Student: What is the target, and where does the binder sit?

Tutor: It is UPF0260 protein J057_22795 from Pseudomonadota. The site spans a strand, an acidic loop and nearby hydrophobic side chains. Both structures and outcomes here are computed predictions, so real binding may differ.

Student: The target sequence is MIAQIPFWQRKRFHEMSPAEWESLCDGCGKCCLTKLEDEDTGEVYYTDLACEYMDGDTCQCTVYSTRQQKVPDCIVLSPVVFGPDSMQDFHWLPRTCAYRLLAEDKPLPDWHPLVSGDPDSVHEAQVSVRYRTVSNAEVDEADWEEHIIHWVL

The starting 89-residue minibinder is KLVLFFPFKEEHVLELYKIAKKSFEEKKLSKEERKKVLRKIMRNIRRRAYREGFDINDPEEFLKNAEKYLKKIMSKPKDYSNLSKYNFQ

How do they meet?

Tutor: Binder residues Lys1, Val3 and Phe5 form backbone hydrogen bonds with target Glu39, Glu37 and Lys35, while two binder helices surround target Met87. Substitutions are always in the binder, and the partners named are the target's. Each design is compared with its parent, the best so far.

Student: What about Lys9 to Leu with Phe88 to Lys? Lys9 grazes Gln88, and Phe88 has no lasting partner.

Tutor: The pair is predicted to be strongly deleterious, leaving no reliable pose. Such sparse contacts don't explain why.

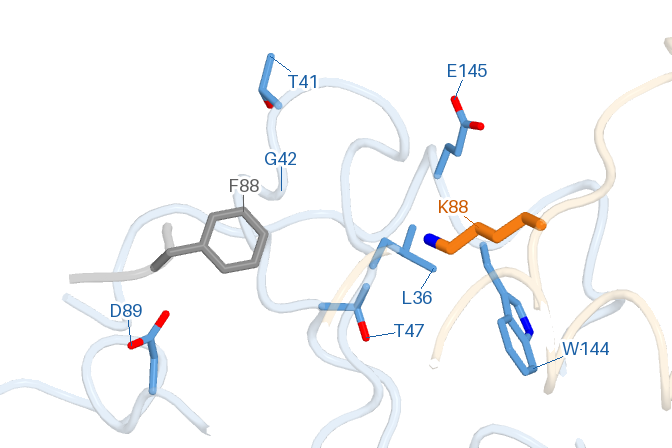
Phe88 to Lys (old side chain gray, new orange), with target residues in blue, including Leu36, Thr41 and Trp144. Only one of the repeated predictions is pictured each time, with dashes for its possible hydrogen bonds; a bond that most other predictions lack is treated as absent in the text.

Student: And Leu2 to Val with Pro7 to Gly? Leu2 lies against Leu36, Asp38, Tyr45 and Glu145, and Pro7 against Ile75 and Trp92.

Tutor: This is predicted to destabilize the complex greatly, and the binder's placement becomes uncertain. Valine may fall short, or glycine may loosen the loop.

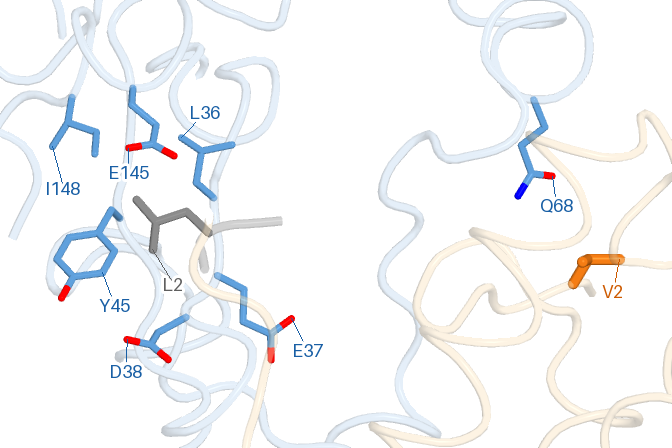
Leu2 to Val, with target Leu36, Asp38, Tyr45 and Glu145.

Student: Phe8 to Arg with Lys35 to Tyr? Phe8's backbone hydrogen-bonds to Gln88, and the binder's Lys35 touches Met87.

Tutor: That design is predicted to bind far more weakly, with no clear docking. Neither substitution can be singled out.

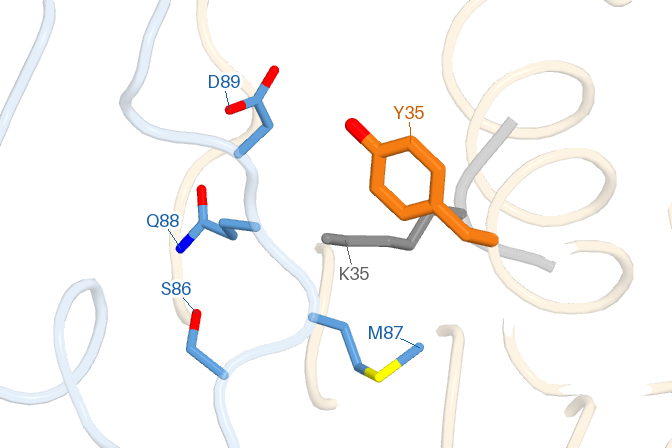
Lys35 to Tyr, with target Met87, Gln88 and Asp89.

Student: Val3 to Ile? Besides its backbone bond to Glu37, Val3 touches Glu39.

Tutor: It is predicted to be beneficial and enters the parent. Ile3 keeps both contacts and also rests against Glu37, probably because it adds reach while retaining a branched shape that suits strands. Salt bridges to Glu37 and Glu39 pass from Arg43 and Arg47 to Arg46 and Arg51, and Phe8 loses its bond.

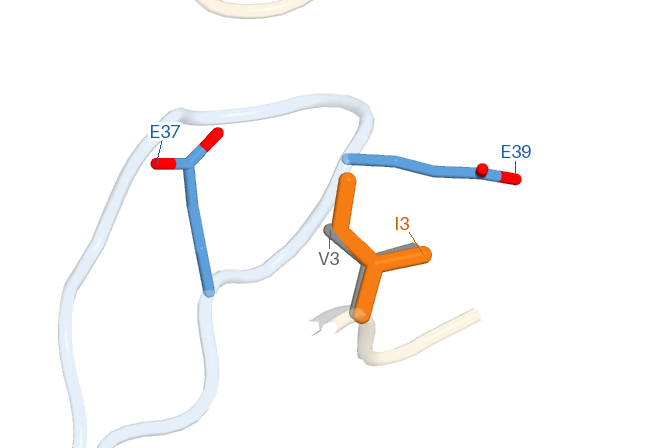
Val3 to Ile, with target Glu37 and Glu39.

Student: Phe5 to Val, Lys9 to Asn and Lys35 to Tyr? Phe5 contacts target Lys35, Leu36, Glu37, Val44 and Trp92. Lys9 brushes Gln68 and Gln88, and binder Lys35 meets Met87.

Tutor: Together they are predicted to be highly deleterious, and no convincing pose remains. Losing the well-packed ring is a plausible cause, though it isn't isolated.

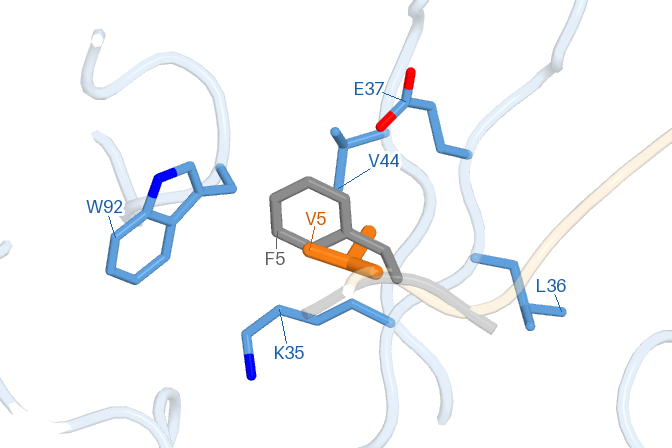
Phe5 to Val, with target Lys35, Val44 and Trp92.

Student: Lys1 to Met with Glu10 to Val? Lys1 lies along Glu39, while Glu10 touches Val81 and hydrogen-bonds to Gln88.

Tutor: The complex is predicted to be severely destabilized, without a dependable pose. Methionine removes a positive charge beside the acidic loop, and valine's side chain cannot hydrogen-bond. Either could matter.

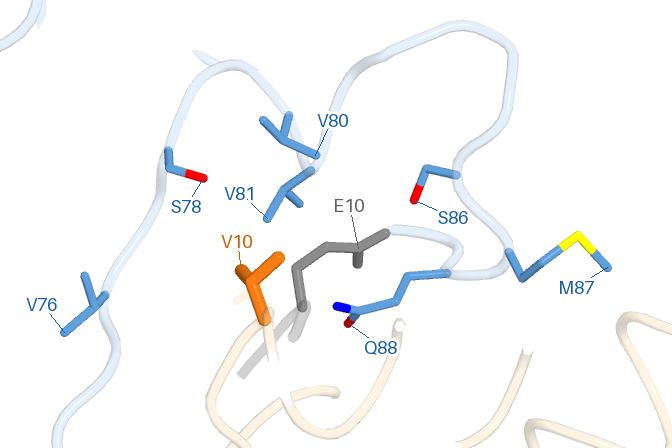
Glu10 to Val, with target Ser78, Val81 and Gln88.

Student: Glu10 to Asp, Leu38 to Ile and Arg51 to Gly? They contact Val81 and Gln88, Met87, and Glu39, respectively.

Tutor: Much weaker binding is predicted, with the arrangement unresolved. Glycine cannot keep Arg51's salt bridge, and both it and isoleucine may suit the helix less well.

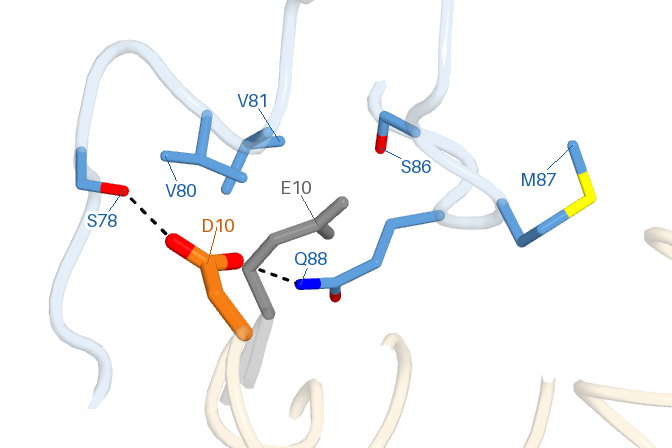
Glu10 to Asp, with target Ser78, Val81 and Gln88.

Student: Arg43 to Asp with Arg46 to Glu? Arg43 leans on Glu37, Glu39 and Gly42 and bonds to Glu39's backbone. Arg46 forms a salt bridge with Glu37.

Tutor: These are predicted to destabilize the complex. Asp43 sits near Glu37, Glu46 finds no regular partner, and Arg51's bridge disappears too. Repulsion between like charges is the likely reason.

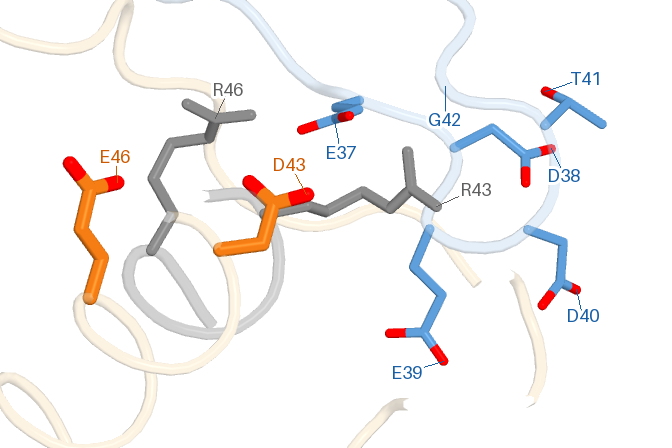
Arg43 to Asp and Arg46 to Glu, with target Glu37, Glu39 and Asp40.

Student: What about Glu10 to Asp alone, at that contact with Val81 and Gln88?

Tutor: It is predicted to be deleterious. Asp10 keeps both partners and even adds a hydrogen bond to Ser78's backbone, so the contacts don't account for it. The loss is milder than in the triple substitution, suggesting that Ile38 or Gly51 contributed there.

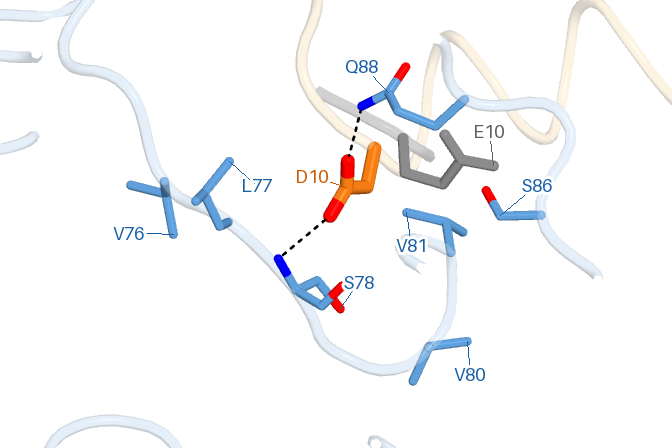
Glu10 to Asp, with target Ser78, Val81 and Gln88.

Student: Lys1 to Glu with Lys9 to Glu? Lys1 adjoins Glu39, and Lys9 skims Gln68 and Gln88.

Tutor: This design is predicted to bind much more weakly and has no settled position. Glu1 may be repelled by the acidic loop, though Glu9 could contribute.

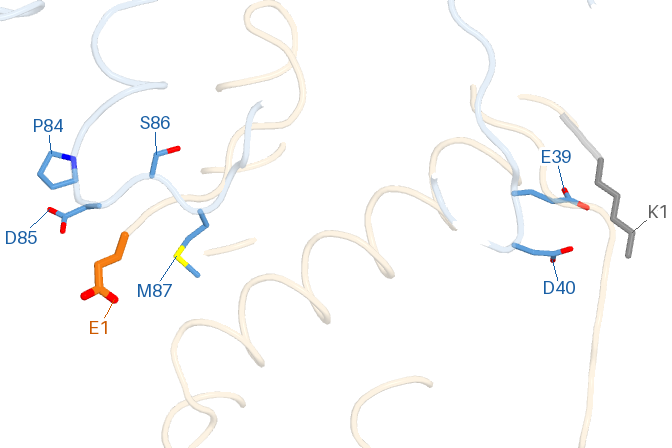
Lys1 to Glu, with target Glu39 and Asp40.

Student: Asn57 to Glu? The asparagine hydrogen-bonds to Pro72's backbone.

Tutor: That alone is predicted to be strongly deleterious, yielding no trustworthy pose. Glutamate cannot donate a hydrogen bond to a backbone carbonyl, and its charge may sit badly near target Asp73.

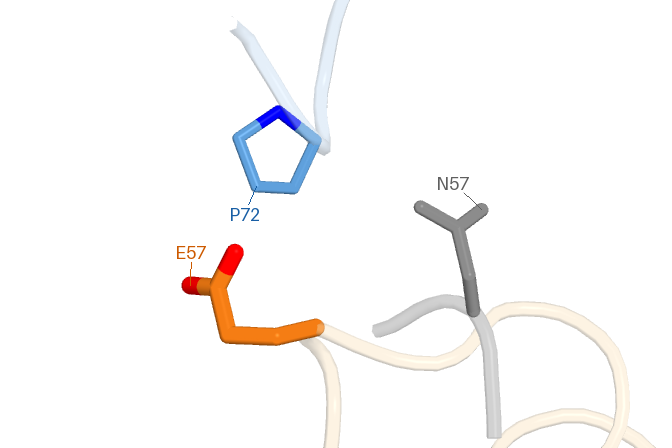
Asn57 to Glu, with target Pro72.

Student: Pro7 to Glu with Lys9 to Phe? Pro7 rests on Ile75 and Trp92, and Lys9 just reaches Gln68 and Gln88.

Tutor: A large destabilization is predicted, and the docking is again unclear. A charge against hydrophobic residues may be costly. Every design replacing Lys9 so far also fares badly, but always with other substitutions.

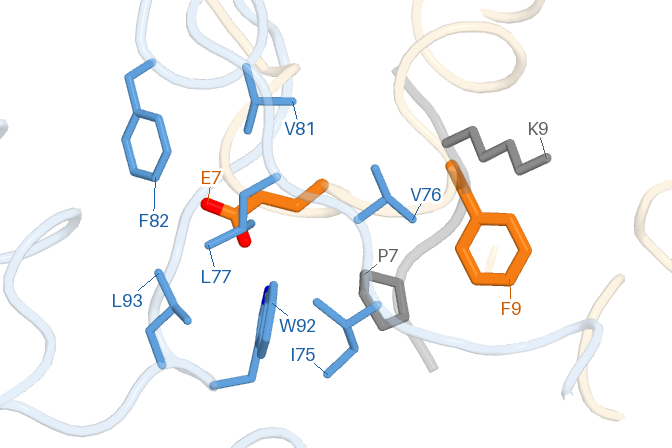
Pro7 to Glu and Lys9 to Phe, with target Ile75, Val81 and Trp92.

Student: Tyr17 to Glu with Leu38 to Met? Both old residues touch Met87.

Tutor: The pair is predicted to stabilize the complex, giving a new parent. Both still touch Met87, and Glu17 hydrogen-bonds to its backbone. Leu14 gains Val80 and Val81, Glu10 switches its bond from Gln88 to Ser78, and Lys31 leaves Met87. The added bond or methionine's flexibility may improve the fit.

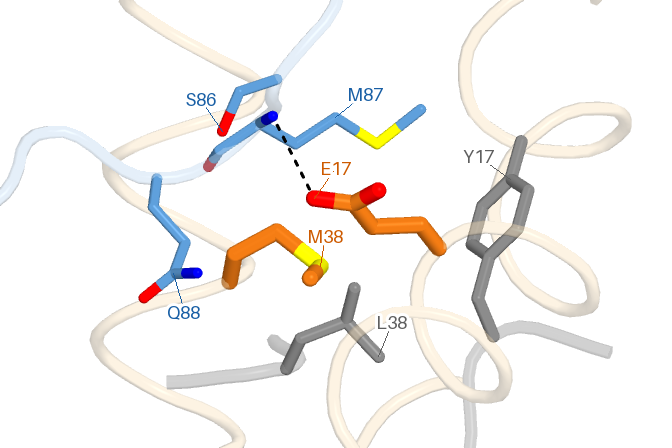
Tyr17 to Glu and Leu38 to Met, with target Ser86, Met87 and Gln88.

Student: Leu4 to Pro, Pro7 to Gln and Arg43 to Lys? Leu4 lightly touches Trp144 and others, Pro7 meets Ile75 and Trp92, and Arg43 now contacts Glu37, Thr41 and Gly42.

Tutor: This design is predicted to bind more tightly and becomes the parent. Pro4 settles against Trp144, and Gln7 keeps Trp92 while hydrogen-bonding to Gln88. Lys43 touches Glu37, Asp40 and Gly42 and bonds to Glu39's backbone. Tyr50 gains a bond to Glu141, though Leu14 loses Val81. Better packing and added bonds may share the credit.

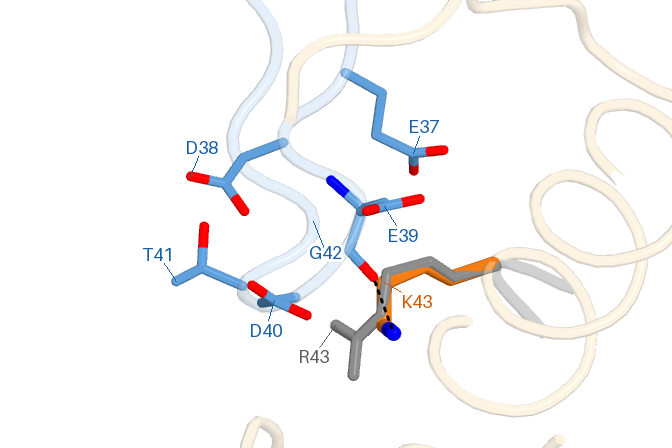
Arg43 to Lys, with target Glu37, Glu39, Asp40 and Gly42.

Student: Lys43 to His, Tyr50 to Trp and Asn57 to Tyr? Lys43 and Tyr50 have those new contacts, while Asn57 now only grazes Pro72.

Tutor: They are predicted to be neutral, so the parent stays. His43 keeps lysine's partners and adds a bond to Asp38's backbone, Trp50 trades the Glu141 bond for packing, and Tyr57 lies on Pro72 and Asp73. Arg51's bridge is lost, so gains and losses may cancel.

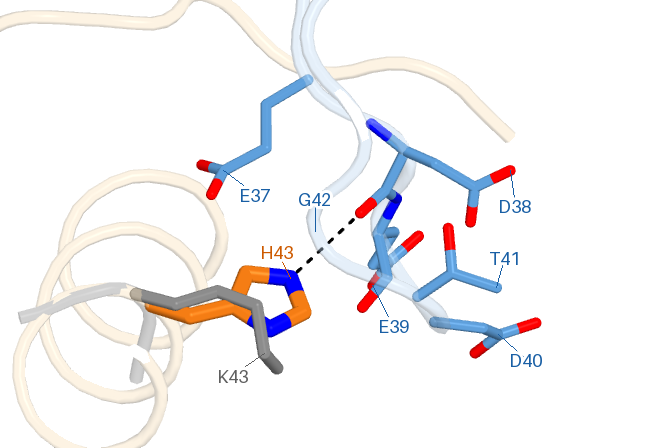
Lys43 to His, with target Glu37, Asp38, Glu39 and Asp40.

Student: Which design is best overall?

Tutor: The one carrying Ile3, Pro4, Gln7, Glu17, Met38 and Lys43, which is predicted to bind far more tightly than the start: KLIPFFQFKEEHVLELEKIAKKSFEEKKLSKEERKKVMRKIMKNIRRRAYREGFDINDPEEFLKNAEKYLKKIMSKPKDYSNLSKYNFQ

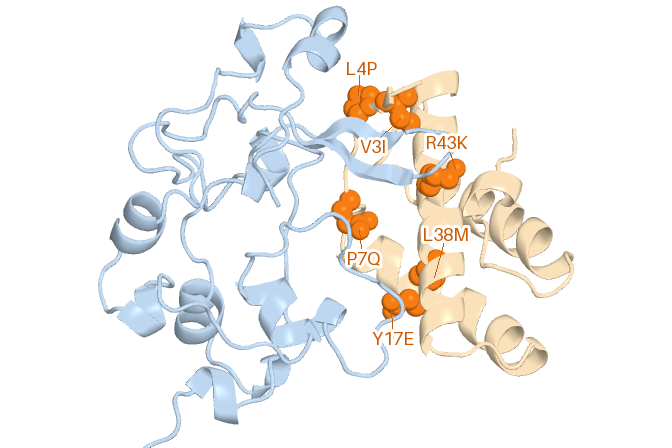
The final complex, with the target pale blue, the binder pale orange and substituted side chains as orange spheres.

Student: So what does this target want?

Tutor: The predictions favor backbone pairing with target Lys35, Glu37 and Glu39, supported by hydrophobic Leu2, Ile3, Pro4 and Phe5 on the binder. They favor basic side chains at binder positions 1, 43, 46, 47 and 51 around the acidic loop, although histidine appears tolerated at 43. Around target Met87 and Gln88, the preferred design combines flexible Met38 with hydrogen-bonding Gln7 and Glu17, and keeps the longer glutamate at 10.

Single substitutions argue against Asp10 and Glu57. Combined ones more tentatively warn against acids facing the acidic loop, shrinking Leu2 or Phe5, and replacing the binder's Lys9 or Lys35.